# Mutating a minibinder against a DUF4274 protein

The target was a DUF4274 domain-containing protein from Gammaproteobacteria.

Target sequence: MTLFIHVPRDATPETLWHMCLDYNWDDGFAFPQAIADHPNCDLAVALELFWLSNAISIYLGEVSNGAYNADWRCFCSSITQRILSGHYVQGATSFQVPLTKVQIYKYRKLGVPSLLLGGSWSV

Starting binder sequence: SEETEKLKKELRKLQVKVIEALVKGESKYQDELKETAKKLEVSEKEYEKMMKLIKDEVSKNLDLETAGGQARMYKAITEVAFTVDELEYERNN

Co-folded model of the target and the binder:
């Protein structure tokens, strides 16, 4: 029987967020997926996972399919689809996108939805 | 411009090849990467920073035969792309 790292059922969004920040992505995508599946994962936590995993590169089609990147691509595609379809609710914590103004401008010109850029400045 | 965006795509492909070579202890494609960076008006000083970022990532036991290693490689490439975009912005503004 394989033991899986389990995210506490009662973990708050803030606790989940800290778990994302502390995670070593060399250890694969099972733990990030457990966070993304957690009932208390809110939009801010999901966006943190999106940017920490470098899902923007998958979203923009900048990564070639390869024998070793399927788990990464699957995680990124799944979290992206969930964010954009409204699966995650806005919690009390706002997300600060880890980008400069130039980077945000370039992504907007490429058609990246404002939701992925932390654009809760919606009118 | 269309030519600039084509050069940026070429730069990304060359970074993959350079990183793949570096994890094998090889120095292949570095001259091609440097020449493409020059065409994008990346200074020698900025190019040295680009190569340091790439080499530092490789030195952290980068394993390209894992999903995590692939993600790390492309994250480093994304950081280089950010630098190129910011230099382009400053030149034009």
């Amino acid at each position: 029987m394989t033991l899986f790292i389990h995210v506490p059922r009662d973990a708050t969004p803030e606790t989940l967020w800290h778990m994302c920040l502390d995670y070593n992505w060399d250890d694969g995508f099972a733990f990030p997926q457990a966070i993304a599946d957690h009932p208390n994962c809110d939009l801010a936590v999901a966006l943190e996972l999106f940017w920490l995993s470098n899902a923007i590169s998958i979203y923009l089609g900048e990564v070639s399919n390869g024998a070793y990147n399927a788990d990464w691509r699957c995680f990124c595609s799944s979290i992206t689809q969930r964010i954009l379809s409204g699966h995650y609710v806005q919690g009390a914590t706002s997300f600060q996108v880890p980008l400069t103004k130039v980077q945000i401008y370039k992504y907007r010109k490429l058609g990246v939805p404002s939701l992925l850029l932390g654009g809760s400045w919606s009118v | 411009s269309e030519e600039t965006e084509k050069l940026k795509k070429e730069l990304r492909k060359l970074q993959v090849k350079v990183i793949e070579a570096l994890v094998k202890g090889e120095s292949k494609y570095q001259d091609e990467l440097k020449e493409t960076a020059k065409k994008l008006e990346v200074s020698e000083k900025e190019y040295e920073k680009m190569m340091k970022l790439i080499k530092d990532e490789v030195s952290k036991n980068l394993d390209l035969e894992t999903a995590g290693g692939q993600a790390r490689m492309y994250k480093a490439i994304t950081e280089v792309a950010f630098t190129v975009d910011e230099l382009e912005y400053e030149r034009n503004n």

All structures and binding outcomes here were computed predictions, and none was measured in an experiment.

## Variant 1: R12E

R12E reversed a charge in the binder's first helix, where arginine had rested against the target's E62. The R12E form was predicted to grip the target about as tightly as the starting design, which remained the running best. The new glutamate put a like charge near E62, so the lack of a penalty suggested that this pairing contributed little.

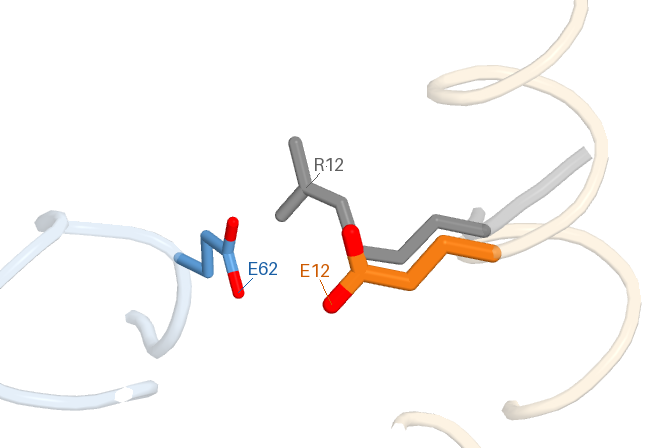
R12E beside the target's E62, with the old side chain in gray, the new one in orange and target residues in blue. The close-ups each come from a single predicted structure, whose polar contacts are dashed; only those that persist from model to model count as bonds in the text.

## Variant 2: E88P

E88P replaced a glutamate in the binder's fourth helix that formed a salt bridge with the target's K106. The prediction was that it weakened binding greatly, and it was dropped. The variant could not be placed reliably on the target. Proline lacks a backbone NH and fits poorly this late in a helix, so distortion may have mattered more than the missing charge.

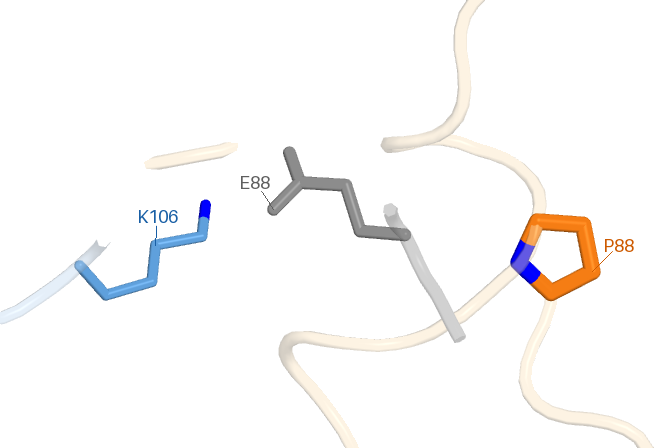
E88P laid onto the earlier design's pose, with the target's K106.

## Variant 3: E65K

E65K reversed the charge of a binder loop residue lying against the target's Y68. Here the mutation kept predicted binding roughly steady, and the running best stood. Lysine still touched Y68, which suggested that either long side chain could serve. Elsewhere, the target's K106 traded its salt bridge with binder E88 for one with D85, so the E88 bridge looked replaceable.

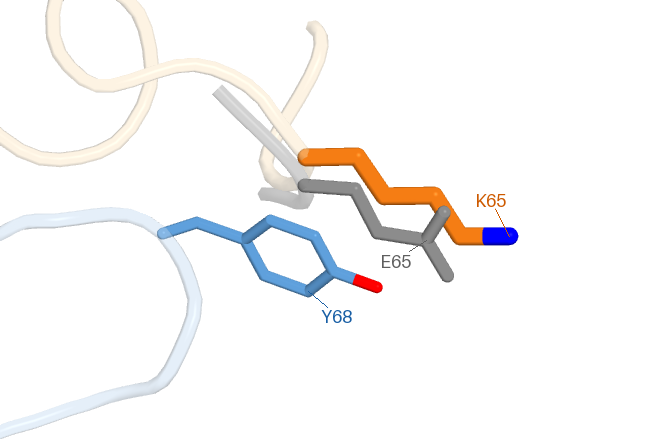
E65K with the target's Y68.

## Variant 4: A67P

A67P sat near the start of the binder's fourth helix, where alanine touched the target's F29 and made a backbone-to-backbone hydrogen bond with its Y68. Owing to A67P, the modelled complex strengthened, and this became the running best.

Proline gave up that hydrogen bond but kept F29 and also reached the target's D71. A helix's first turn accommodates proline well because its backbone NH groups are not needed for helical hydrogen bonds. The ring probably stiffened this end while adding contact surface.

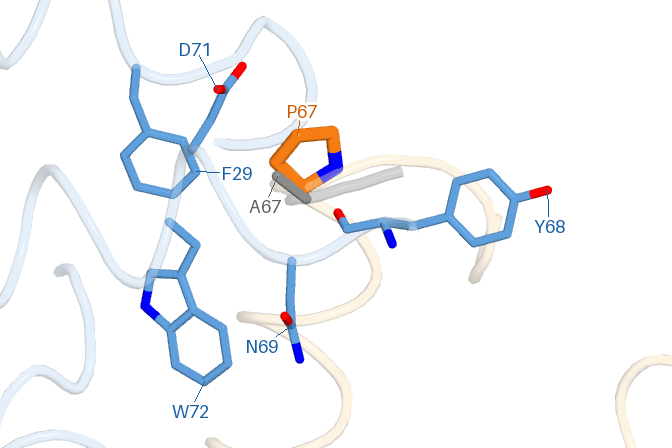
A67P with the target's F29, Y68, N69, D71 and W72.

## Variant 5: E86D

On the A67P design, E86D shortened a fourth-helix glutamate that hydrogen-bonded to the target's T100 and leaned on its V102. E86D was a large loss for predicted binding and was discarded. No dependable bound arrangement emerged. Aspartate has the same charge but one less methylene, so it may have fallen short of T100.

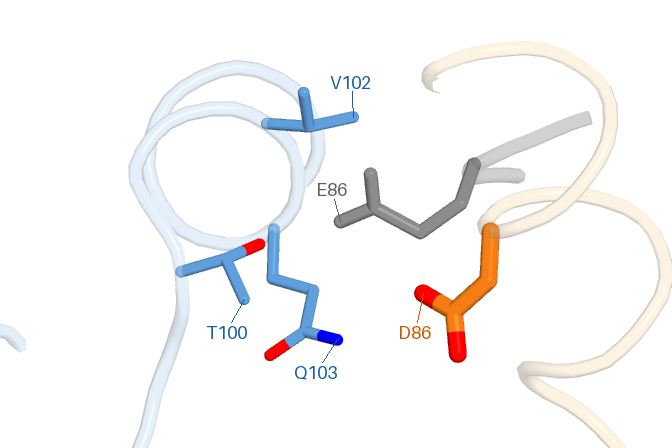
E86D laid onto the earlier design's pose, with the target's T100, V102 and Q103.

## Variant 6: L64D

L64D put a charge into the binder loop ahead of the fourth helix, where leucine only grazed the target's Y68. The L64D form was expected to grip the target far less tightly and was not kept.

Aspartate made no consistent target contact. Binder R12 and P67 also lost touch with the target's E62 and D71, respectively, and binder K75 lost its hydrogen bond to the target's L52 backbone. Such scattered losses hinted that leucine helped hold the binder in shape.

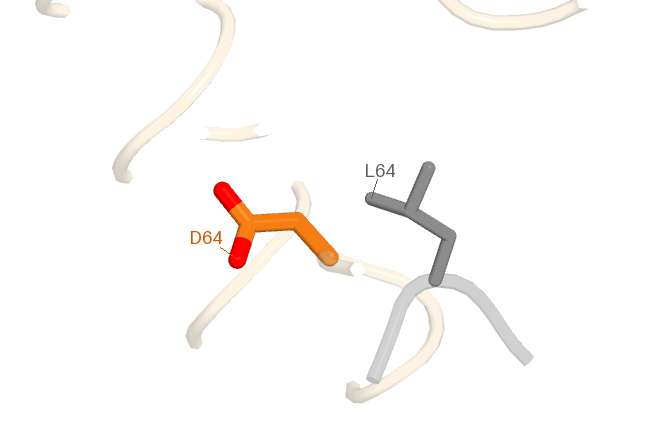
L64D, with no target residue close enough to be drawn.

## Variant 7: K75L

K75L changed a lysine midway along the binder's fourth helix that hydrogen-bonded to the backbone of the target's L52 and lay against its N54. The calculation indicated much weaker binding, so lysine stayed. Leucine still met N54, but its side chain cannot donate a hydrogen bond. Losing the link to L52 was the likely cost.

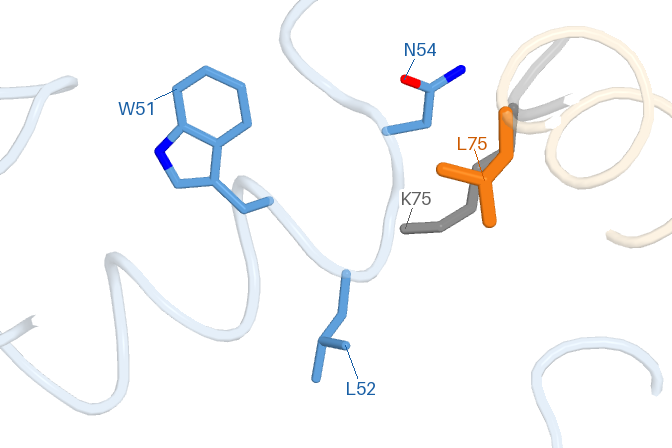
K75L with the target's W51, L52 and N54.

## Variant 8: L64F

L64F swapped the binder's loop leucine, in marginal contact with the target's Y68, for an aromatic residue. Here the mutation lowered predicted binding sharply and was set aside. Its position on the target was too uncertain to interpret. With aspartate also poorly tolerated, this site appeared to need a particular size or shape as well as hydrophobicity.

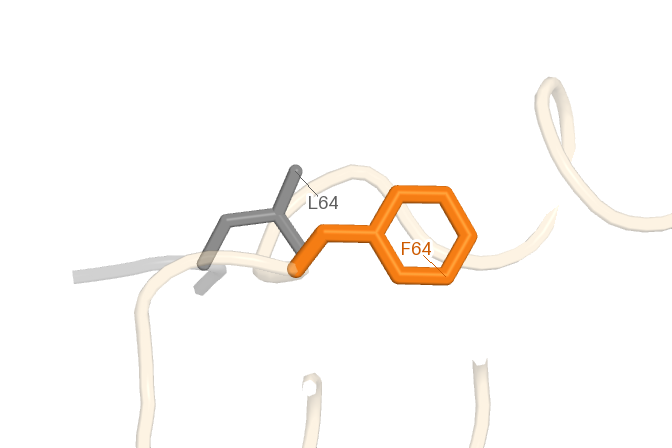
L64F, with no target residue near enough to show.

## Variant 9: F82N

F82N replaced a fourth-helix phenylalanine on the binder that nestled against the target's L99, Q103 and Y107. With F82N, the computed complex strengthened, giving a new running best that carried A67P and F82N.

Asparagine left L99, stayed against Q103 and hydrogen-bonded to Y107, while binder Q70 lost contact with the target's W72. Glutamine and tyrosine both offer polar groups, so a small amide may have suited this patch better than a bulky ring.

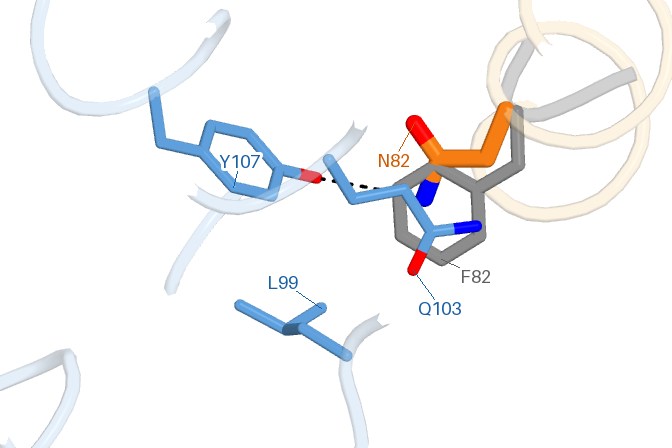
F82N with the target's L99, Q103 and Y107.

## Variant 10: R72K

R72K exchanged one positive residue for another in the binder's fourth helix, where arginine formed a salt bridge with the target's D26. R72K was a heavy loss for modelled binding, so arginine was retained. Lysine still made the salt bridge and lay against D26, so the contacts did not explain the drop. Arginine's broad, flat guanidinium group may have offered a fit that lysine could not copy.

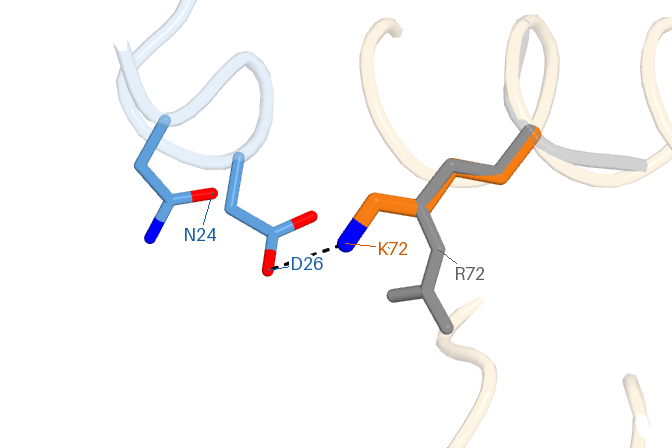
R72K with the target's N24 and D26.

## Variant 11: K75H

K75H placed histidine at the binder position where lysine bonded to the target's L52 backbone and touched its N54. This form was predicted to hold the target much less tightly and was not carried forward.

As with leucine, the N54 contact survived and the L52 hydrogen bond disappeared, although binder Q70 regained the target's W72. Histidine can donate a hydrogen bond, but it probably lacked the reach and flexibility to make this one.

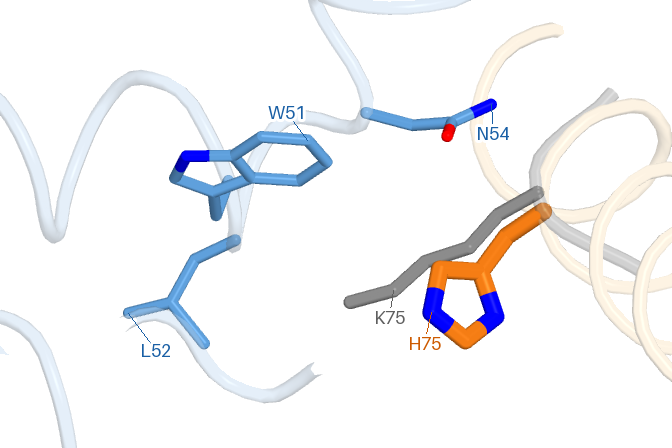
K75H with the target's W51, L52 and N54.

## Variant 12: E65A

E65A trimmed the binder's loop glutamate, which rested on the target's Y68, to a methyl side chain. The prediction was that it weakened binding severely, and the running best was unchanged.

Alanine still touched Y68. Farther away, binder E86 gained a hydrogen bond to the target's Q103 and stopped pressing against its T100. These shifts gave no clear explanation, but since lysine had been tolerated, length seemed more important than the sign of the charge.

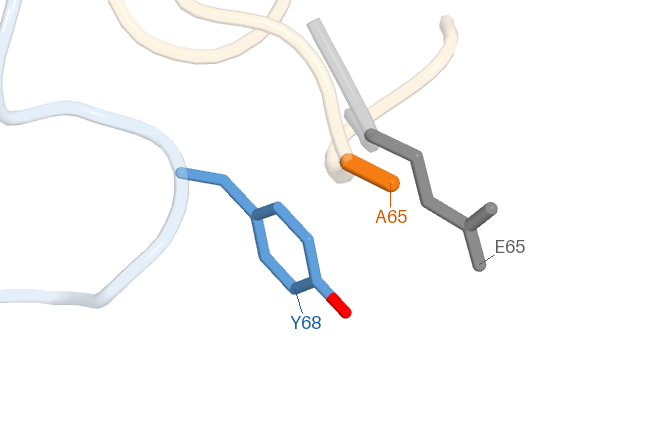
E65A with the target's Y68.

## Variant 13: E86M

E86M removed the binder carboxylate that hydrogen-bonded to the target's T100, from a side chain touching both T100 and V102. Here the mutation cut expected binding steeply and was dropped. Methionine lost T100 and only brushed V102. Taken with E86D, this suggested that the site needed both glutamate's length and its polar tip.

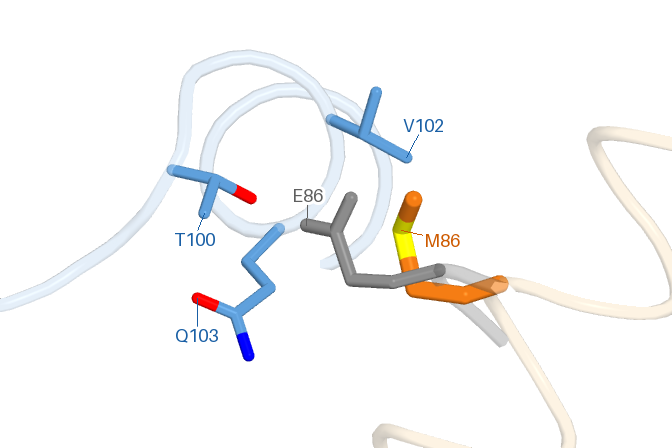
E86M with the target's T100, V102 and Q103.

## Variant 14: A71M

A71M enlarged a fourth-helix alanine on the binder that touched the target's W72. Owing to A71M, the predicted complex grew stronger, and the running best now carried A67P, F82N and A71M.

Methionine kept W72 and extended to the target's W25, F29 and S53. Its flexible, nonpolar chain probably filled an aromatic pocket that alanine had left largely empty. Nearby, binder Q70 gained a hydrogen bond to the target's N69, and binder T78 moved its hydrogen bond from the target's S57 to N54.

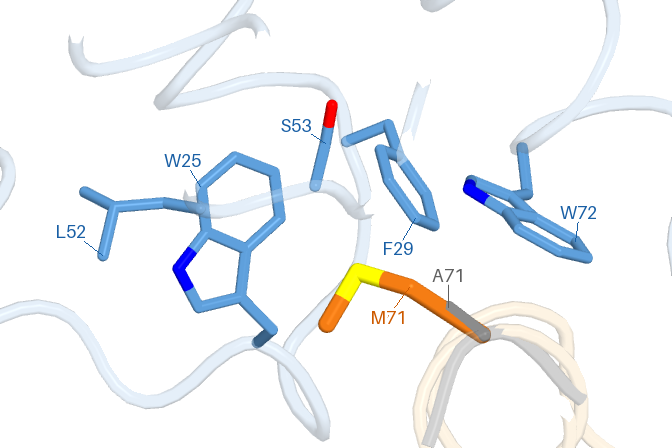
A71M with the target's W25, F29, L52, S53 and W72.

## Variant 15: L64I

L64I replaced the binder leucine that skimmed the target's Y68 with its isomer. L64I was essentially binding-neutral in the prediction, so the running best kept leucine. Isoleucine touched Y68 just as lightly, and binder Q70 picked up the target's W72. Unlike aspartate or phenylalanine, it preserved a medium-sized aliphatic group, which may have been what the loop needed.

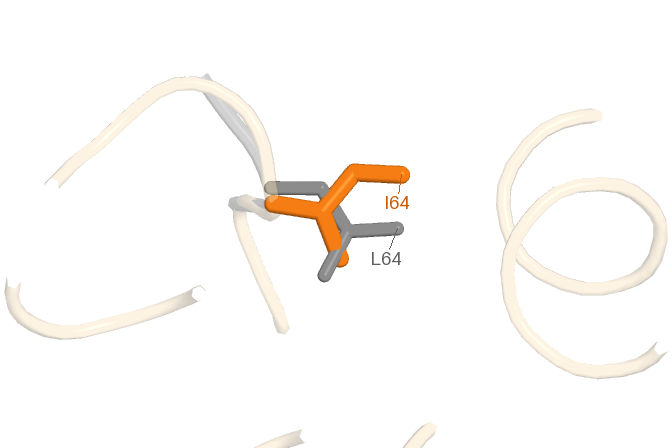
L64I, with no target residue close enough to appear.

## Variant 16: R72M

R72M took away the binder charge that formed a salt bridge with the target's D26. The R72M form was predicted to grip the target less tightly and was not adopted.

Methionine hardly met D26, while binder Q70 gained contact with the target's W72 and binder T78 hydrogen-bonded to the target's S57. The setback was smaller than lysine's had been on an earlier running best, even though lysine kept the bridge. Charge alone therefore seemed unable to explain the preference for arginine.

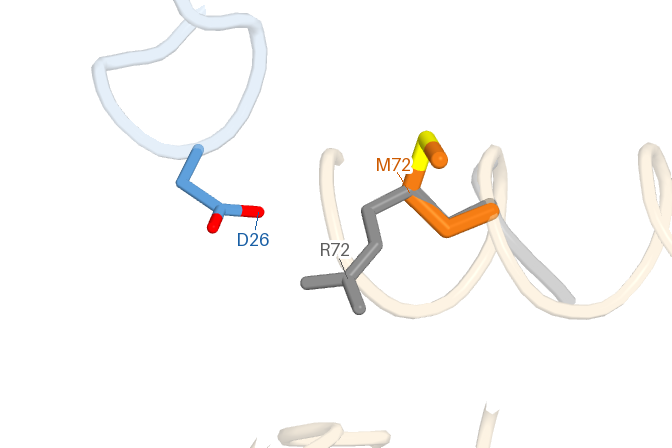
R72M with the target's D26.

## The final design and what the target wants

The overall best was variant 14, combining A67P, A71M and F82N. It had a confidently modelled interface and was predicted to bind far better than the starting design.

Final binder sequence: SEETEKLKKELRKLQVKVIEALVKGESKYQDELKETAKKLEVSEKEYEKMMKLIKDEVSKNLDLETPGGQMRMYKAITEVANTVDELEYERNN

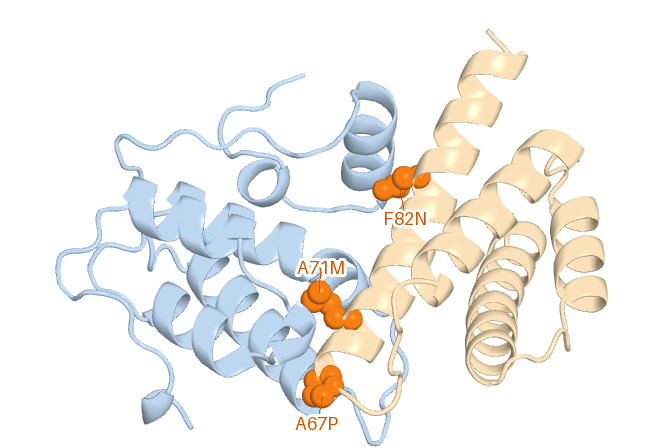
The whole final complex, with the target in pale blue, the binder in pale orange and side chains that differ from the start as orange spheres.

The binder's fourth helix carried most of the interface. The predictions favored proline at 67 against the target's F29 and D71, and methionine at 71 among its W25, F29 and W72. At 82 they favored a small polar amide, although its partner varied: in the final model, N82 bonded to the target's K106 rather than Y107.

They also favored keeping binder R72 for the target's D26, K75 for its L52 backbone and E86 for its T100. Binder Q70, Y74, T78, D85 and Y89 made contacts too, but were never mutated. In the loop, the preference was for leucine or isoleucine at 64 and a long side chain of either charge at 65. Position 12 tolerated a charge reversal.

The predictions argued against proline late in the fourth helix, aspartate or phenylalanine at 64, alanine at 65, and every replacement tried at 72, 75 and 86, including the seemingly conservative R72K and E86D.